Student: The target is the signal recognition particle 19 kDa protein from a Thermoplasmatota archaeon.

Target sequence: MVRKERKTWIIYPEYFDKSKSRSEGRRVPTELSVSSPKLKEIGAILDSLDIPNRLEKYQHHPASWYEGNGRVFIPKQKGSKQEILKIIAEKLKERKKEQ

Starting binder: GEEELEEALDEELDEEFGEELDEFEEMLGPHGYLLMRNLYRMLRNGTISERDARRFREILRRYRNYSPYEIAERIEDERLRNIMLSVIRRIQQ

Structure prediction before any mutation:
Amino acid sequence: MVRKERKTWIIYPEYFDKSKSRSEGRRVPTELSVSSPKLKEIGAILDSLDIPNRLEKYQHHPASWYEGNGRVFIPKQKGSKQEILKIIAEKLKERKKEQ
Amino acid sequence: GEEELEEALDEELDEEFGEELDEFEEMLGPHGYLLMRNLYRMLRNGTISERDARRFREILRRYRNYSPYEIAERIEDERLRNIMLSVIRRIQQ
Repeated sequence: MVRKERKTWIIYPEYFDKSKSRSEGRRVPTELSVSSPKLKEIGAILDSLDIPNRLEKYQHHPASWYEGNGRVFIPKQKGSKQEILKIIAEKLKERKKEQ
Repeated sequence: GEEELEEALDEELDEEFGEELDEFEEMLGPHGYLLMRNLYRMLRNGTISERDARRFREILRRYRNYSPYEIAERIEDERLRNIMLSVIRRIQQ
């Protein structure tokens, strides 16, 4: 049986966290990062971009040692994953400036 | 400082290997990304060979449903196993 092609990307809040090193999970430059990014903020940004998304807040995963800060699933977008991460980061910064 | 040098190197690795690193994150979660980025850092600085890197990729793909220490236990080559253990410990700091 042929394995189905993967069709989603997973996005973690740690990707955008200015307090994290890249070894701790940050995926965008610190200048594009924010303090305390929240899962539902990322979901709201994806909603505003009209990108379908599914939030997963709690994960009991004995085989995994990653932090339980939630994750979001989106369909793969045109372009690279890094491109969408930078867009999300910019929107997160806009939200933090308004606060 | 040491953190600033790591930042610059990690940015280079993300640019060069980002699609492959994303594949391992999809497979193994965020620590899969971190495992492979640390291994590619070692490849770039000569600590491991290209052949070693290919073997680590195969091992991670084969045992993707196992915990990190369970994966390390399945590495028969003592040198490669010790490298994997050192990376796992670094990530868990």

Tutor: All structures and binding effects here are model predictions, not experimental findings.

Student: What happens with aspartate in place of the binder's Glu7 and lysine in place of Glu25?

Tutor: Computed binding goes down. Glu7 formed salt bridges with the target's Arg22 and Arg26, and Glu25 with its Arg27 and Lys81. The mutant has no reliable pose, but lysine facing positive residues plausibly causes repulsion. The starting design remains the parent.

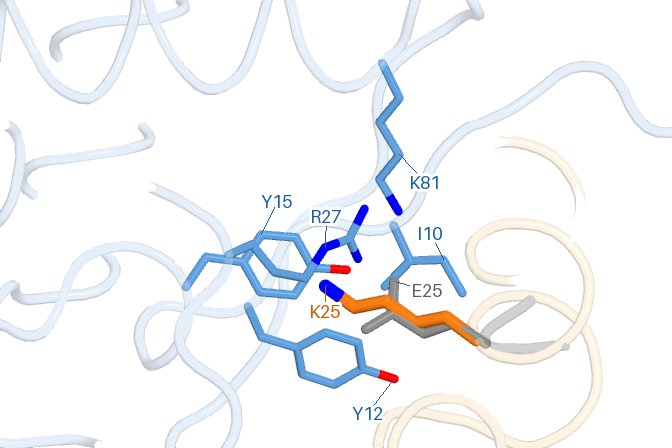
Lysine in place of Glu25, overlaid on the parent's pose near Arg27 and Lys81, with the old side chain gray, the new orange and target residues blue. Only one of the repeated predictions is pictured each time, with dashes for its possible hydrogen bonds; some don't hold up in repeat predictions, and the text doesn't count them.

Student: And glutamate in place of Asp14, with methionine in place of His31?

Tutor: This mutant outperforms in silico and becomes the parent. Position 14, in the first helix, trades a salt bridge with the target's Arg22 for marginal contact with Arg27 and Gln82. In the second helix, His31 lay against the target's Trp65 and Tyr66; methionine keeps only Trp65, whose ring may suit a nonpolar partner. Neither replacement can be credited alone.

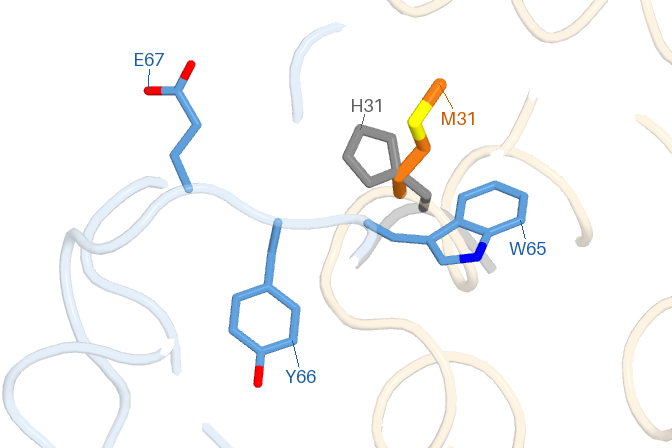
Methionine in place of His31, near the target's Trp65 and Tyr66.

Student: What about tyrosine in place of Pro30 and alanine in place of Leu35?

Tutor: Predicted affinity decreases, and the placement becomes uncertain. Pro30 rested against the target's Tyr12 and Tyr66, and Leu35 against Trp65. Enlarging one and shrinking the other may spoil the fit to these aromatic rings.

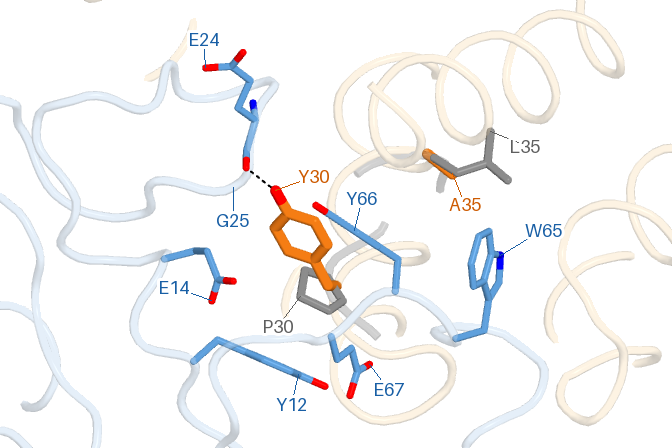
Tyrosine in place of Pro30 and alanine in place of Leu35, with the target's Tyr12, Trp65 and Tyr66.

Student: Alanine in place of Leu34, and aspartate in place of Asn65?

Tutor: Computed binding is about level, so the parent stays. Leucine covered the target's Ser23, Glu24 and Gly25, while alanine reaches only Ser23. The binder's loop position 65 merely grazes the target either way. Neither seems a major anchor.

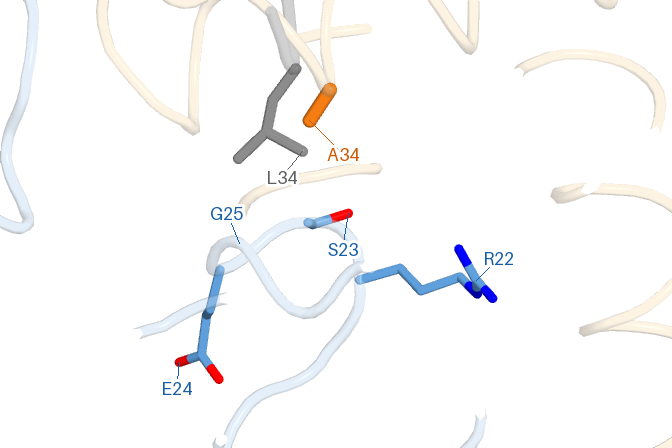
Alanine in place of Leu34, beside the target's Ser23, Glu24 and Gly25.

Student: How about valines in place of Glu23 and Ile91?

Tutor: The mutant is inferior by the score. Position 23 gives up a salt bridge with the target's Arg3 and rests against Arg6, while position 91 still just brushes the target's Ser23. Other salt bridges come and go, leaving the cause unclear.

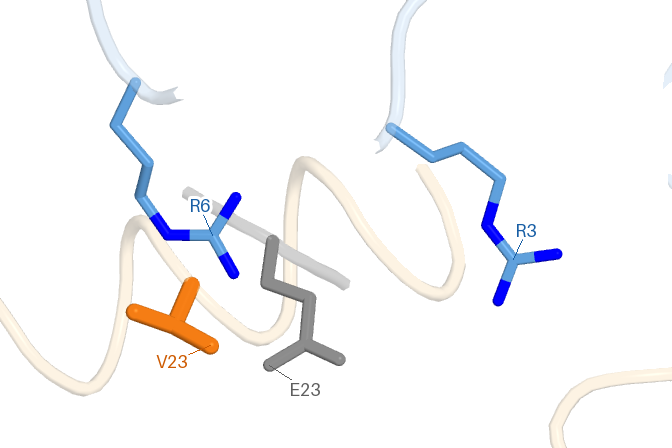
Valine in place of Glu23, near the target's Arg3 and Arg6.

Student: Tryptophan in place of Gly18, with isoleucine in place of Pro30?

Tutor: The pair is predicted to destabilize the complex. Gly18 had no lasting contact, whereas Pro30 fitted against the target's Tyr12 and Tyr66. Added bulk at either could interfere, but no dependable pose shows how.

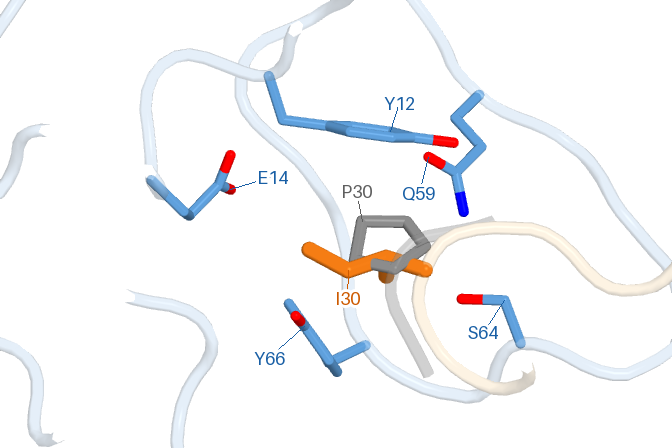
Isoleucine in place of Pro30, near the target's Tyr12 and Tyr66.

Student: Leucine in place of Glu11, and isoleucine in place of Gly29?

Tutor: Predicted affinity decreases sharply, with no clear docking position. Leucine cannot keep Glu11's salt bridge to the target's Lys86. Gly29 sits in a loop skimming the target's Tyr12, where a branched side chain might strain the turn.

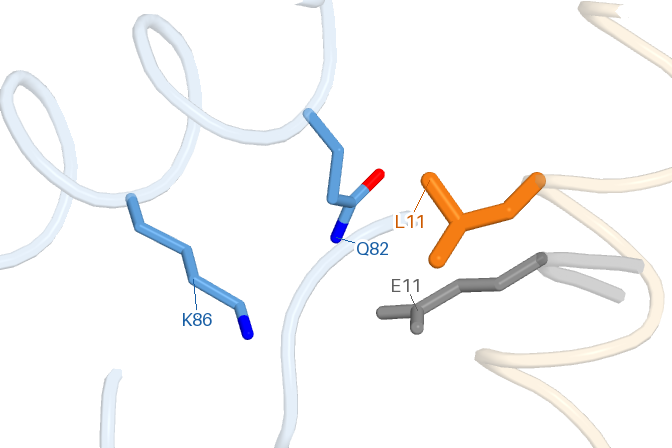
Leucine in place of Glu11, with the target's Gln82 and Lys86.

Student: What do threonine in place of Asp10 and arginine in place of Glu23 do?

Tutor: The mutant performs about equally in silico and is not kept. Threonine still touches the target's Arg22 but loses the salt bridge, and position 23 lets go of Arg3. The binder's Glu7 gains bridges to Arg22 and Arg26, perhaps compensating. The Arg3 pairing therefore looks dispensable.

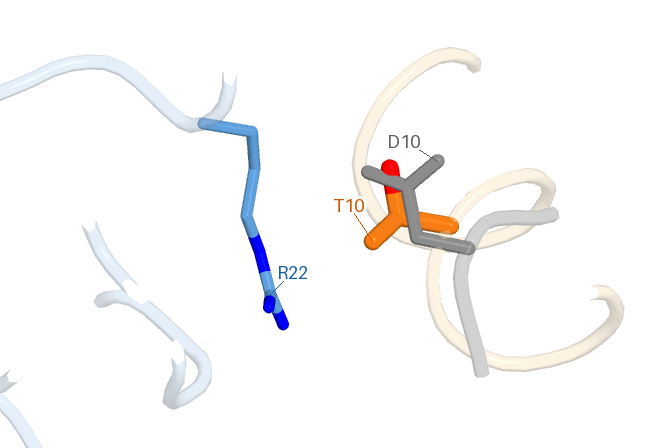
Threonine in place of Asp10 by the target's Arg22, with the parent overlaid on the new pose.

Student: Isoleucine in place of Glu14, with serine in place of Glu23?

Tutor: Computed binding goes down steeply, and the pose is unresolved. Glu14 only grazed the target's Arg27 and Gln82, and Glu23's bridge to Arg3 seemed expendable, so the contacts hardly explain it. Both new residues favor helices less than glutamate, which might matter.

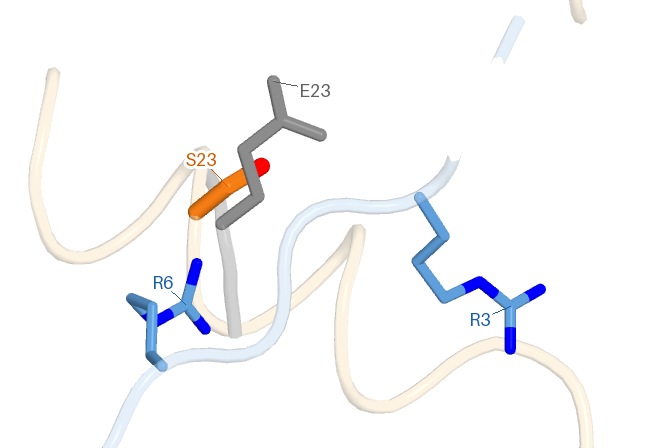
Serine in place of Glu23, near the target's Arg3 and Arg6.

Student: And arginine in place of Glu14, with glycine in place of Asp22?

Tutor: It underperforms in silico, without a trustworthy pose. Glycine removes Asp22's salt bridge to the target's Lys81 and may loosen the helix, while arginine could repel the target's nearby Arg27.

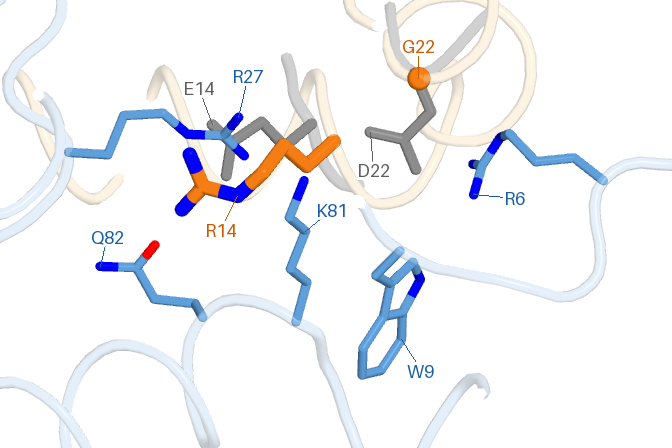
Glycine in place of Asp22 and arginine in place of Glu14, with the target's Arg27, Lys81 and Gln82.

Student: What about just arginine in place of Ile91?

Tutor: Predicted affinity increases greatly, making this the parent. Isoleucine, in the last helix, scarcely reached the target's Ser23; the longer, polar arginine hydrogen-bonds to the backbone of its Glu24. The binder's Met84 also settles against the target's Trp65, and Glu19 bonds to the Arg6 backbone, so a wider adjustment may contribute.

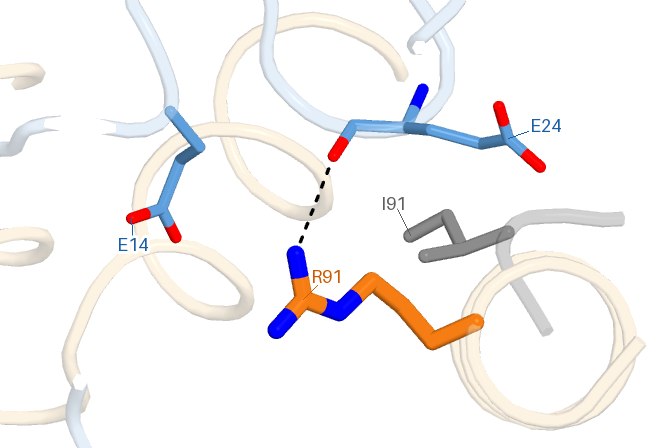
Arginine in place of Ile91 near the target's Glu14 and Glu24, with the parent overlaid on the new pose.

Student: Glutamine in place of Glu25, and histidine in place of Gln93?

Tutor: The mutant is far inferior by the score. Glutamine preserves the packing and hydrogen bonds with the target's Tyr12 and Tyr15, but loses the salt bridges to Arg27 and Lys81. Position 93 gives up only a faint touch on the target's Glu24, so the missing charge is the likelier cause.

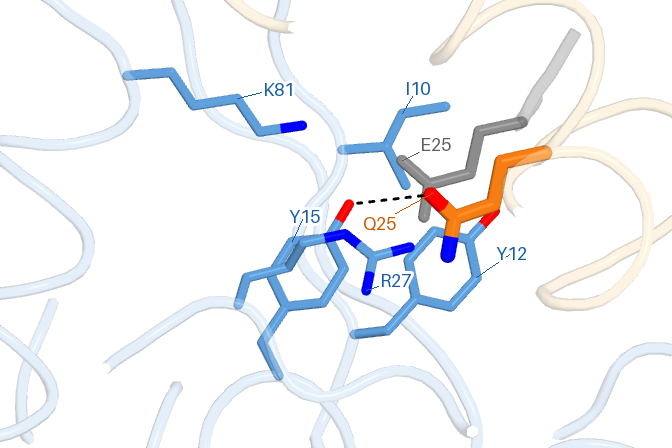
Glutamine in place of Glu25, among the target's Tyr12, Tyr15, Arg27 and Lys81.

Student: Methionine in place of Glu7, with glutamate in place of Asp22?

Tutor: These are predicted to stabilize the complex, and both enter the parent. Methionine keeps contact with the target's Arg22 and Pro29 and adds nonpolar Val28. Glutamate, longer than aspartate, retains the bridge to the target's Lys81, lies against Arg6 and Trp9, and hydrogen-bonds to the Ile10 backbone. Either or both could account for the gain.

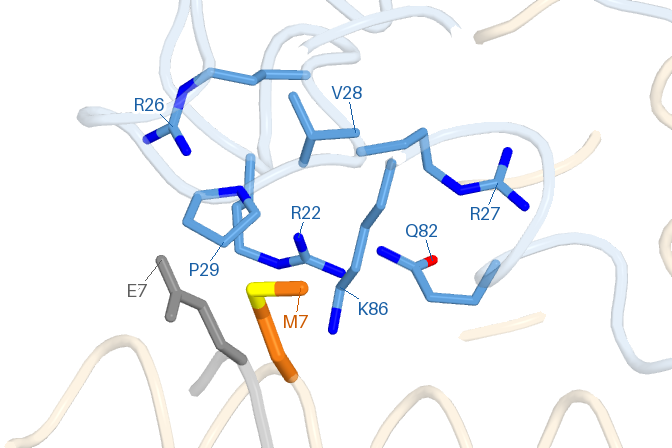
Methionine in place of Glu7, with the target's Arg22, Val28 and Pro29.

Student: And histidine in place of Glu3?

Tutor: Computed binding goes down. Glu3 formed a salt bridge with the target's Arg26 and hydrogen bonds with Thr30, and histidine only skims both. Those interactions apparently outweigh any repulsion from the target's nearby Glu31.

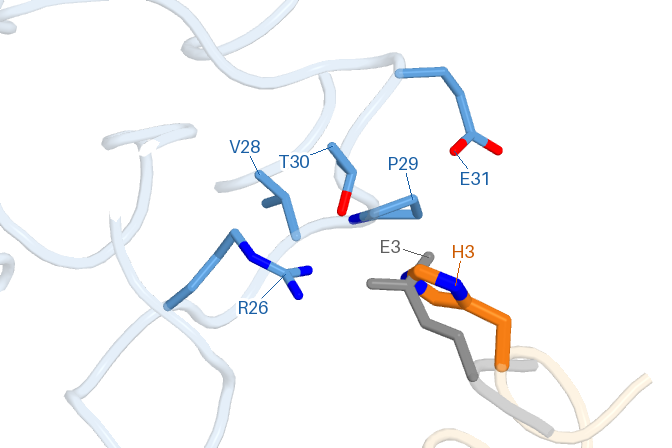
Histidine in place of Glu3, near the target's Arg26, Thr30 and Glu31.

Student: Glutamine in place of Glu22, and aspartate in place of Glu26?

Tutor: Predicted affinity decreases substantially. Position 22 loses the target's Lys81 and the Ile10 backbone bond, bonding to the Thr8 backbone instead. Aspartate keeps the bridge to the target's Arg6 but no longer reaches Phe73. Charge at 22 and length at 26 may both matter.

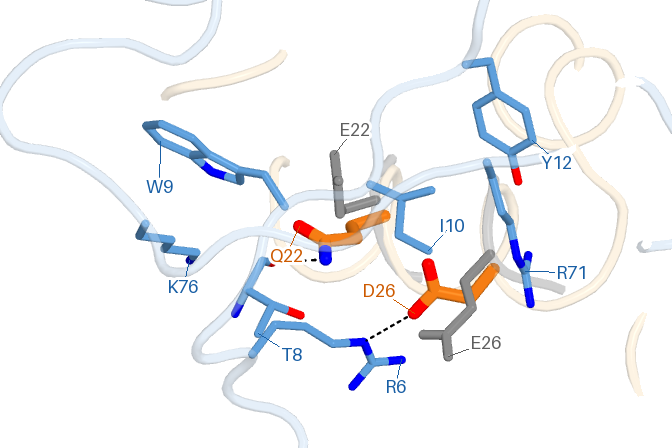
Glutamine in place of Glu22 and aspartate in place of Glu26, with the target's Arg6, Thr8 and Ile10.

Student: What about methionine in place of Glu22 and isoleucine in place of Glu26?

Tutor: That underperforms badly in silico. Methionine still lies against the target's Trp9, and isoleucine against Ile10 and Phe73, but the bridges to Lys81 and Arg6 vanish, as does the Ile10 backbone bond. Nonpolar contact seems a poor substitute here.

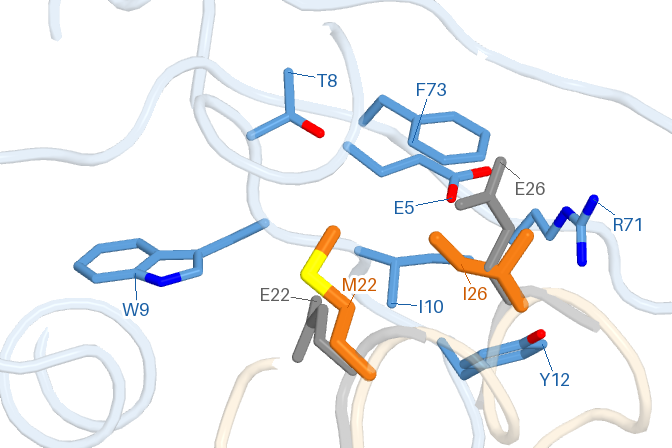
Isoleucine in place of Glu26 and methionine in place of Glu22, with the target's Trp9, Ile10 and Phe73.

Student: Glutamine in place of Glu3, with lysine in place of Glu19?

Tutor: They are predicted to destabilize the complex strongly. Glutamine keeps a bond to the target's Thr30 backbone but loses Arg26. Position 19 abandons the target's Arg6 and Lys76, plausibly through repulsion, and the binder's Glu22 also loses contacts.

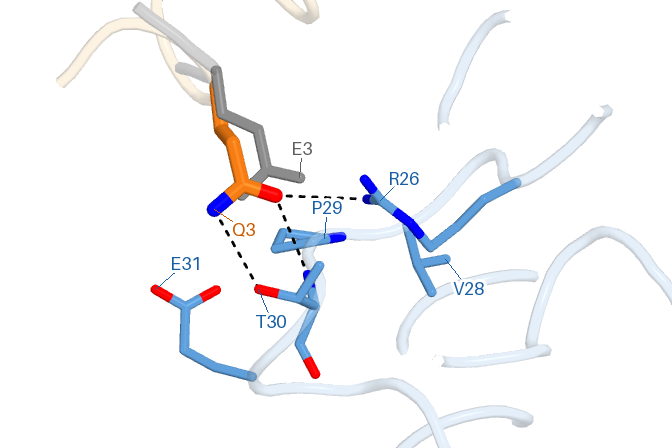
Glutamine in place of Glu3, near the target's Arg26 and Thr30.

Student: Tyrosine in place of Glu26, and serine in place of Gly29?

Tutor: The mutant is inferior by the score. Tyrosine retains the target's Ile10 and Phe73, and serine adds packing against Tyr12 and Tyr66. However, the Arg6 salt bridge disappears and the binder's Glu19 detaches, which probably costs more.

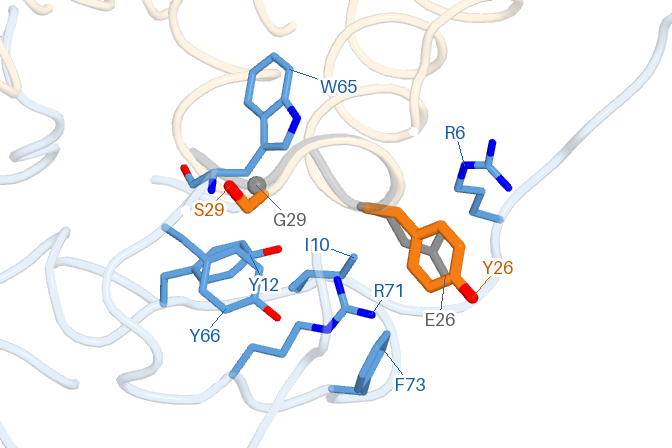
Tyrosine in place of Glu26 and serine in place of Gly29, with the target's Arg6, Tyr12, Tyr66 and Phe73.

Student: Which design is best overall?

Tutor: The parent carrying Met7, Glu14, Glu22, Met31 and Arg91, which far outperforms the start in silico.

Its sequence: GEEELEMALDEELEEEFGEELEEFEEMLGPMGYLLMRNLYRMLRNGTISERDARRFREILRRYRNYSPYEIAERIEDERLRNIMLSVIRRRQQ

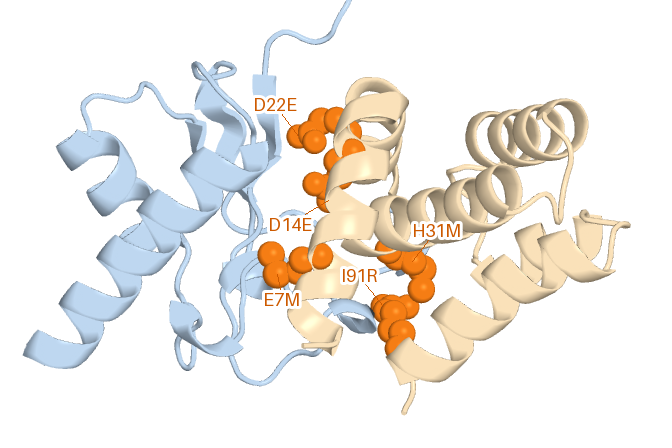
The final complex, target pale blue and binder pale orange, with side chains that differ from the start as orange spheres.

Student: So what does this target want from a binder?

Tutor: The predictions favor an acidic first helix: Glu3 for the target's Arg26, Glu19 for Lys76, Glu22 for Lys81, Glu25 for Arg27 and Lys81, and Glu26 for Arg6. Glutamate seems to supply both charge and reach.

They also favor nonpolar contacts, with the binder's Met7 on the target's Val28 and Pro29, Pro30 against its Tyr12 and Tyr66, and Met31, Leu35 and Met84 around Trp65. Arginine at 91 has the clearest individual support, although its backbone bond does not persist in the final model.

They argue against neutralizing or reversing those key glutamates, or adding bulk at 29 and 30, though most of that evidence comes from paired replacements.